Mutating a nanobody against a PIN domain ribonuclease

The starting design is a nanobody (VHH) of 117 residues that cannot be placed with confidence anywhere on its target, a ribonuclease PIN domain-containing protein from the TACK group of archaea. Every structure and effect described here comes from computational prediction rather than measurement.

The target sequence, which may be one domain of the protein, is: MHNKRYRIIDTTALLMWHIPFDTDVINVTTDSVLKEIKKDELTKSIVDSYLEAKRIIVKKPKKEYIDRAYRLALETGDKIKMSDTDIEIVALALQLADEGSDVEVITDDYSIQNILQRMNINILSYFRKIKNIYNWVLVCEKCGKKYPNDYDKEYCEICGGRIIRKRKNL

The starting nanobody sequence is: EVQLVESGGGLVQPGGSLRLSCVGSGRTFRGISYGWYRQAPGQEPEFLARIYVSDKIDYADSVKGRFTISRDLAKSTVYLQMDYLKPEDTAVYYCNAESEASGLNAWGQGTQVTVSS

The predicted pose of the binder on its target:
Amino acid sequence: MHNKRYRIIDTTALLMWHIPFDTDVINVTTDSVLKEIKKDELTKSIVDSYLEAKRIIVKKPKKEYIDRAYRLALETGDKIKMSDTDIEIVALALQLADEGSDVEVITDDYSIQNILQRMNINILSYFRKIKNIYNWVLVCEKCGKKYPNDYDKEYCEICGGRIIRKRKNL
Amino acid sequence: EVQLVESGGGLVQPGGSLRLSCVGSGRTFRGISYGWYRQAPGQEPEFLARIYVSDKIDYADSVKGRFTISRDLAKSTVYLQMDYLKPEDTAVYYCNAESEASGLNAWGQGTQVTVSS
């Protein structure tokens, strides 16, 4: 019997990523992430629409897990590069995992990744998660050359054609 | 599918120490907590300790301060260090792996610990 699956989304992933409706996965973030986002009217509007549509929910990690995440960050040497928001993401991941949920954290933050990999919690970058969810590949629209999903240029280096995303499961 | 094999049991004098090991094999995965239980003849099974993903640990009051659970993820091994052993600790000790996310509930075959009086 499946338990709930949670996808924890940091600030950057929330802003950069169209969160899909998914009946099998609960997309979750923290109050601190929301506070960072709501400094800007445009980003606030996007996030508010996600909340109103219930495409993302907010959870506050218990103090016990905040303290545990803080201690882990000190032990690994990552704390100096981590904000309070980063600590909350780690804390929520640890808490939900301890509660028996299937947890993945979407982040490109190296410090969050470092801590959670040591705790054997699934970490996905939003480039990798976006690619996995949508099964996209990068191809040149003219010559069809395939590029790695971390290719960062707009044009094909072979023929000068535009690089586009193409659905893999075609 | 996880298979668990306990080891490290044996005969020990009162006041002595033993370290039990539980080696997991098969597919080990995220969200697994590991626990130790024991059962003496004619008794109900007794929870002893559990270690969670975050390394949060729960101990039964009866063993708190004497037993220590730990794990080594690289070796897929969970340990139970038992100190100041008493004749009342004589039992078969079982390792358990649980994951609500995968529906996992695996048990080892047990290892006998005997504390001679």

Residues are numbered sequentially along each chain, not by an antibody scheme. Each variant is made from, and compared with, the best design so far, called the parent sequence.

The first variant, Y52Q/S54L, changes the binder's CDR2 loop, replacing aromatic Tyr52 with glutamine and small, polar Ser54 with leucine. Neither old residue has a defined partner. The predicted change in binding is a decrease. The variant has no reliable pose either, so contacts cannot explain the loss, and the starting design remains the parent sequence.

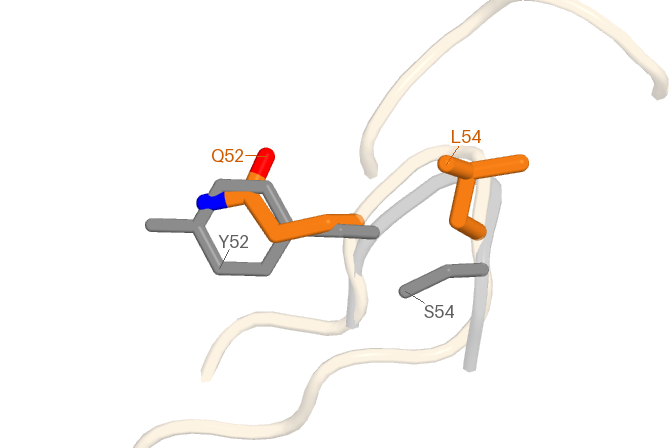
Y52Q/S54L is shown with the old binder laid onto the new pose, old side chains in gray and new in orange, and no target residue (blue in other close-ups) near enough to draw. The close-ups each come from a single predicted structure, whose polar contacts are dashed; the text counts only contacts that most of the models share.

Y52M alone exchanges the same CDR2 tyrosine for a flexible, nonpolar methionine. Our calculations indicate that it disfavors complex formation. Placement stays uncertain, but the single change suggests that tyrosine offers something methionine lacks, perhaps its ring or hydroxyl. Tyr52 is kept.

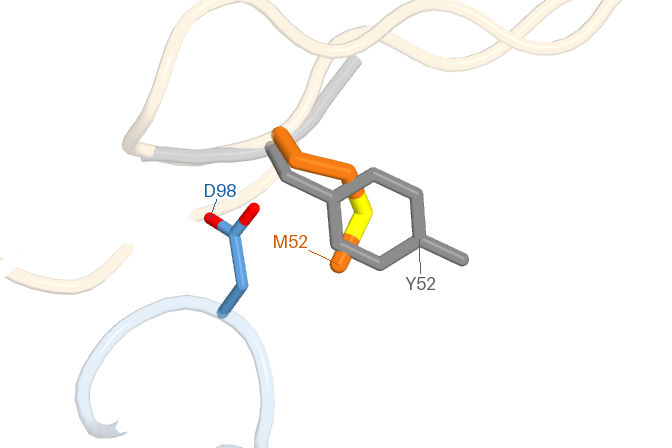
Y52M is shown with target Asp98.

R30K/Y52I keeps a positive charge at position 30 in CDR1 and puts a branched aliphatic side chain at position 52. With these mutations, the nanobody is predicted to bind more loosely. No dependable interface emerges to show which change is responsible, and both are dropped.

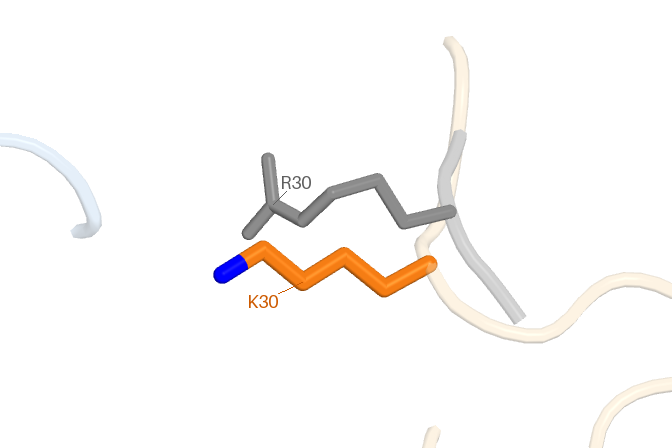
R30K is shown with the old binder laid onto the new pose and no target residue near enough to draw.

V53W/E100K enlarges Val53 in CDR2 to tryptophan and reverses the charge of Glu100 in CDR3, both residues without established contacts. The computed effect on binding is a decrease. The nanobody's position is still unresolved, leaving the cause open, and the parent sequence stands.

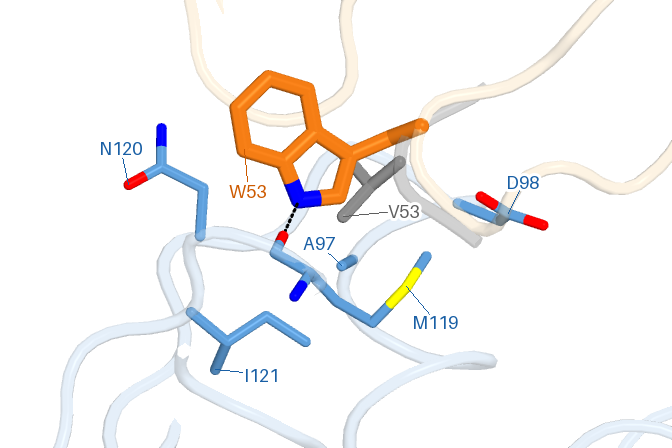
V53W is shown with target Ala97, Asp98, Met119, Asn120 and Ile121.

R30H/E100L replaces two charged binder residues, Arg30 and Glu100, with histidine and leucine. The calculations indicate that the pair makes complex formation less favorable. Again there are no trustworthy contacts to interpret, and neither mutation is retained.

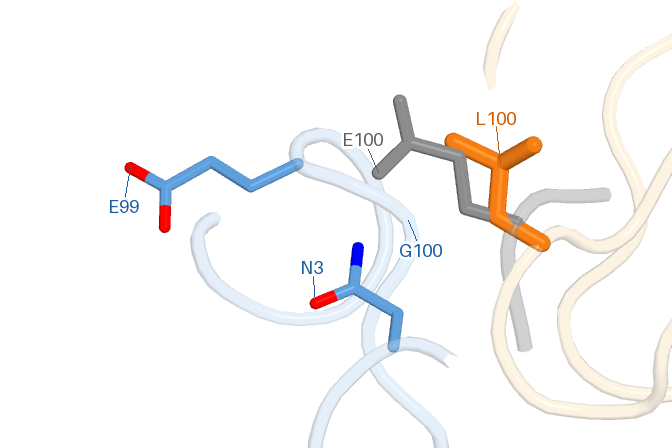
E100L is shown with target Asn3, Glu99 and Gly100.

F29Q/E100K combines the CDR3 charge reversal with a polar glutamine in place of Phe29 in CDR1, which likewise has no known partner. This variant is predicted to bind more tightly and becomes the parent sequence. The nanobody now adopts a defined pose, in which its Lys100 rests against target Gly100 while its Gln29 makes no consistent contact. Lysine may suit the acidic surroundings of target Asp98, Glu99 and Asp102 better than glutamate does. However, E100K also appeared in a losing variant with V53W, and neither of the present mutations can be credited alone.

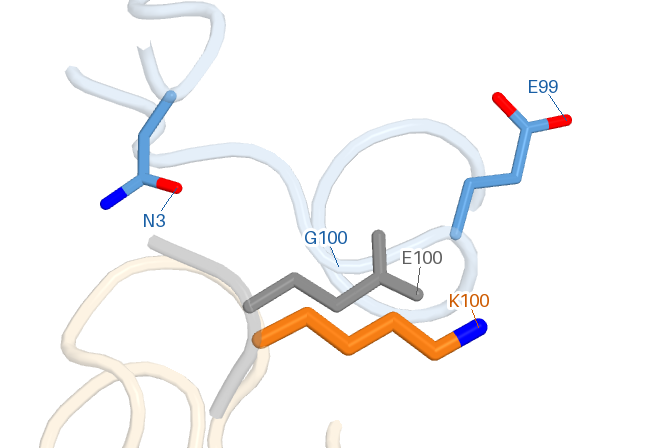
E100K is shown with target Asn3, Glu99 and Gly100.

S54R/S102A alters two binder serines. In the new pose, Ser54 lies against target Leu94 and hydrogen bonds to target Asp98 through both backbone and side chain, whereas Ser102 in CDR3 has no lasting contact. The predicted change in binding is a large decrease. The defined pose is lost, plausibly because arginine is too long for the place serine occupies, although S102A may contribute. The variant is discarded.

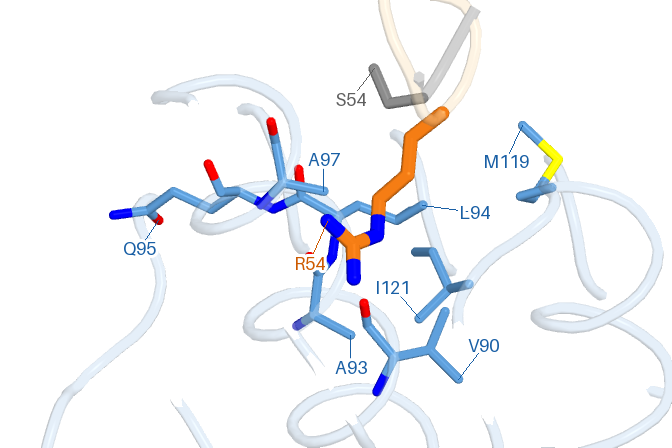
S54R is laid onto the earlier design's pose, with target residues including Leu94, Ala97, Met119 and Ile121.

R30M/K56Y removes two positive charges from the binder. Arg30 sits against target Asn122, and Lys56 in CDR2 only grazes target Glu64, Tyr65 and Asp98. Our calculations indicate that the pair strongly disfavors complex formation. The nanobody can no longer be placed reliably. Weaker attraction to acidic target residues is a possible cause, but such modest contacts do not explain so large a loss. The parent sequence is unchanged.

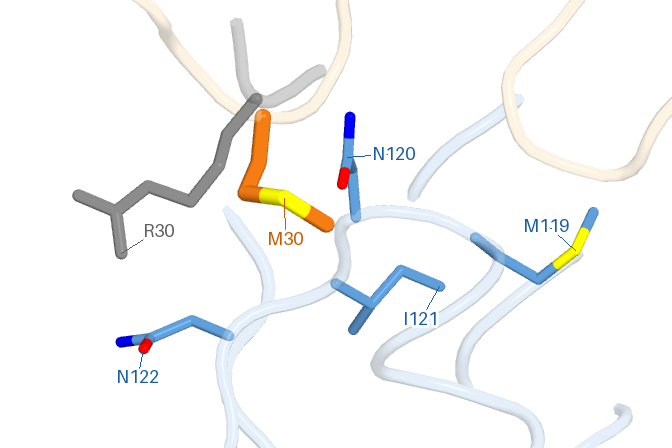
R30M is laid onto the earlier design's pose, with target Met119, Asn120, Ile121 and Asn122.

S54Q/D55Y enlarges two neighbors in CDR2: Ser54, the hydrogen bonding partner of target Asp98, and Asp55, which brushes target Arg68 and Met119. With this pair, the nanobody is expected to bind far more loosely. Its pose becomes uncertain, and the mutations are set aside. Glutamine can form hydrogen bonds, but probably not with serine's short reach, and tyrosine removes a negative charge near the target's arginine.

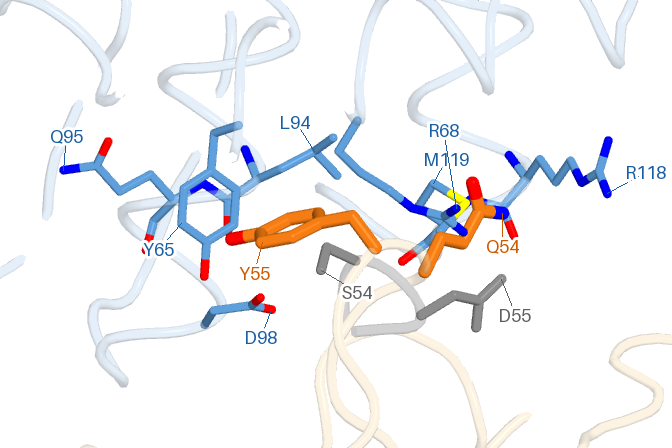
S54Q/D55Y is laid onto the earlier design's pose, with target residues including Tyr65, Arg68, Leu94, Asp98 and Met119.

R30P/S54I puts proline where the binder meets target Asn122 and isoleucine where it meets target Leu94 and Asp98. Computed binding falls steeply. No credible pose remains, and the variant is rejected. Isoleucine has no hydroxyl to offer the aspartate, and proline may constrain the CDR1 backbone, so either could be responsible.

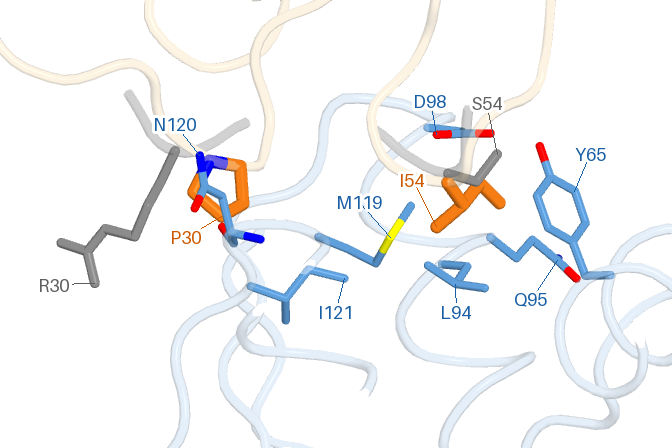
R30P/S54I is laid onto the earlier design's pose, with target residues including Leu94, Asp98, Asn120 and Ile121.

S54Y/K100M replaces the same hydrogen bonding serine with tyrosine and neutralizes binder Lys100, which touches target Gly100. The calculations indicate that complex formation is much less favorable. The pose is again lost, and the parent sequence stays. All four large losses involving binder position 54 put a bigger side chain there, which suggests a tight site suited to serine, though each variant carries a second mutation.

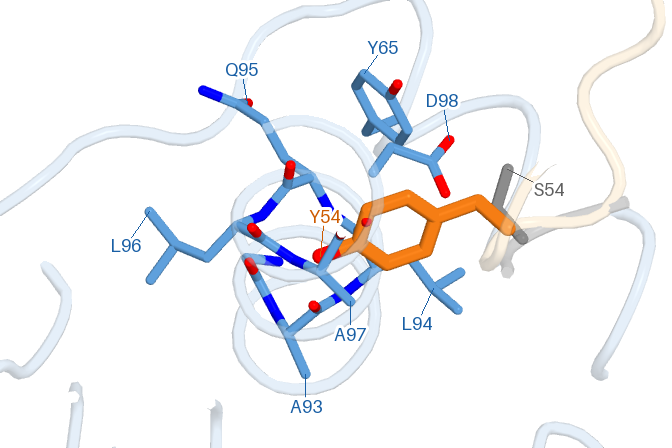
S54Y is laid onto the earlier design's pose, with target residues including Tyr65, Leu94, Ala97 and Asp98.

R30Y alone substitutes an aromatic ring for the CDR1 arginine that contacts target Asn122. The nanobody is predicted to hold the target more tightly, and the mutation is carried forward. Binder Tyr30 lies along target Asn120, Ile121 and Asn122, so its broad ring probably covers this stretch better than arginine's narrow chain. Positive charge appears dispensable at this position.

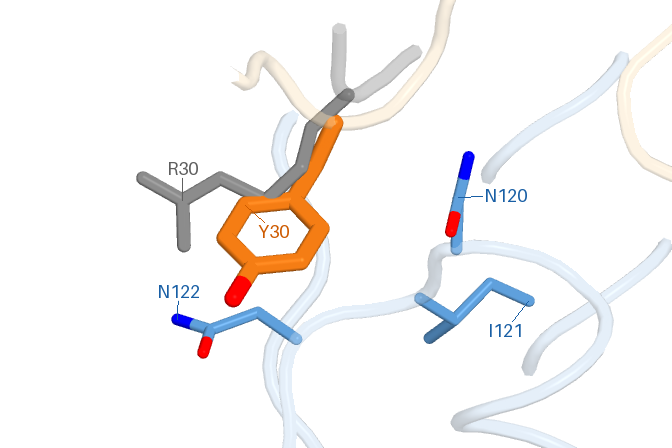
R30Y is shown with target Asn120, Ile121 and Asn122.

S33I/S99H enlarges two binder serines, in CDR1 and CDR3 respectively, neither of which touches the target consistently. The predicted change in binding is an increase, and both mutations join the parent sequence. Binder Ile33 now meets target Asp98, and binder His99 meets target Asp102. Backbone-to-backbone hydrogen bonds also appear between binder Gly31 and target Asn120 and between binder Ala101 and target Gly100, with that alanine also touching target Ser101. The larger side chains may fill gaps and help both loops settle, but their separate contributions are unknown.

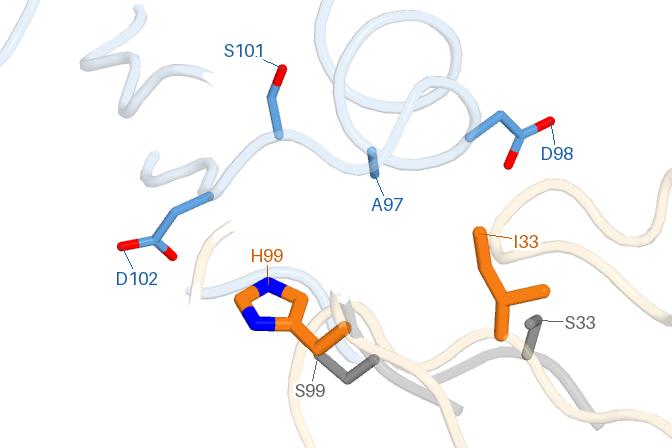
S33I/S99H is shown with target Ala97, Asp98, Ser101 and Asp102.

D55E/K56F changes two CDR2 residues. In the current parent sequence, binder Asp55 forms a salt bridge with target Arg68, while binder Lys56 still only skims target Glu64, Tyr65 and Asp98. Our calculations indicate that the pair favors complex formation, and it is kept. Binder Glu55 preserves the salt bridge and adds contact with target Met119, and binder Phe56 nestles against target Glu64, Tyr65 and Arg68. The gain may come from glutamate's extra reach, from the ring covering the helix surface, or from both.

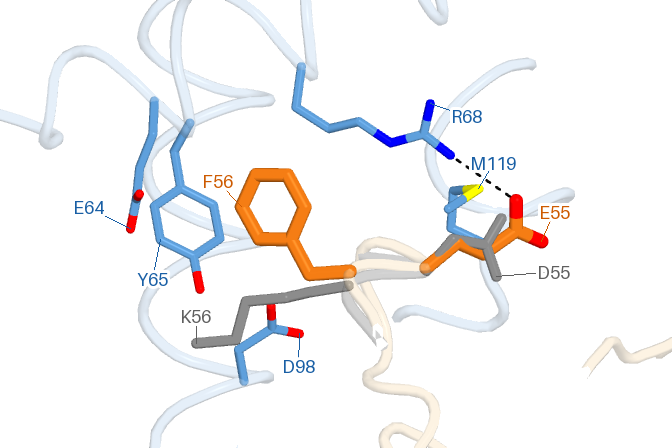
D55E/K56F is shown with target Glu64, Tyr65, Arg68, Asp98 and Met119.

I33S/Y52F restores serine at binder position 33 and removes the hydroxyl from binder Tyr52. Both old side chains rest against target Asp98. With these mutations, the nanobody is predicted to bind more loosely, and they are not adopted. Phe52 keeps its contact with the aspartate, whereas Ser33 has no steady partner. Lost isoleucine packing is a likely cause, although a role for the tyrosine hydroxyl cannot be excluded.

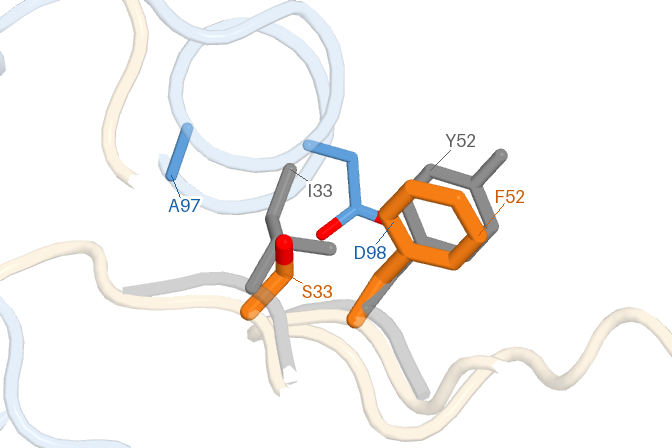
I33S/Y52F is shown with target Ala97 and Asp98.

The best design overall is thus the one reached with D55E/K56F, which carries F29Q/R30Y/S33I/D55E/K56F/S99H/E100K relative to the start. It is predicted to bind far better than the starting design, through a confidently modelled interface.

Its sequence is: EVQLVESGGGLVQPGGSLRLSCVGSGRTQYGIIYGWYRQAPGQEPEFLARIYVSEFIDYADSVKGRFTISRDLAKSTVYLQMDYLKPEDTAVYYCNAEHKASGLNAWGQGTQVTVSS

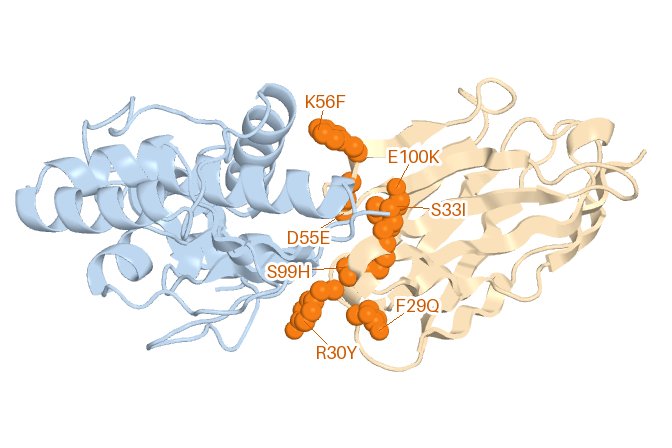
The whole final complex is shown with the target in pale blue, the binder in pale orange and the side chains that differ from the start as orange spheres.

The predictions favor a binder whose CDR2 fits closely against the target's helices. A small hydrogen bonding residue suits binder position 54, where serine touches target Tyr65 and Leu94, bonds through its backbone to Arg68 and Asp98, and makes a further bond to Asp98. Binder Val53 adds a backbone bond to that aspartate and contacts target Ala97 and Ile121, while binder Tyr52 and Ile33 supply bulk against the aspartate. An acidic side chain at binder position 55 pairs with target Arg68, an aromatic one at 56 covers the adjoining helix surface, and framework Leu73 meets target Met119.

On either side, the predictions favor tyrosine at binder position 30 along target Asn120 to Asn122, with backbone bonds from binder Gln29 and Gly31 to target Asn120, and binder His99, Lys100 and Ala101 against target Gly100 to Asp102. They argue against enlarging binder Ser54, replacing Tyr52 or shrinking Ile33, with the caution that, apart from Y52M, this evidence comes from paired mutations.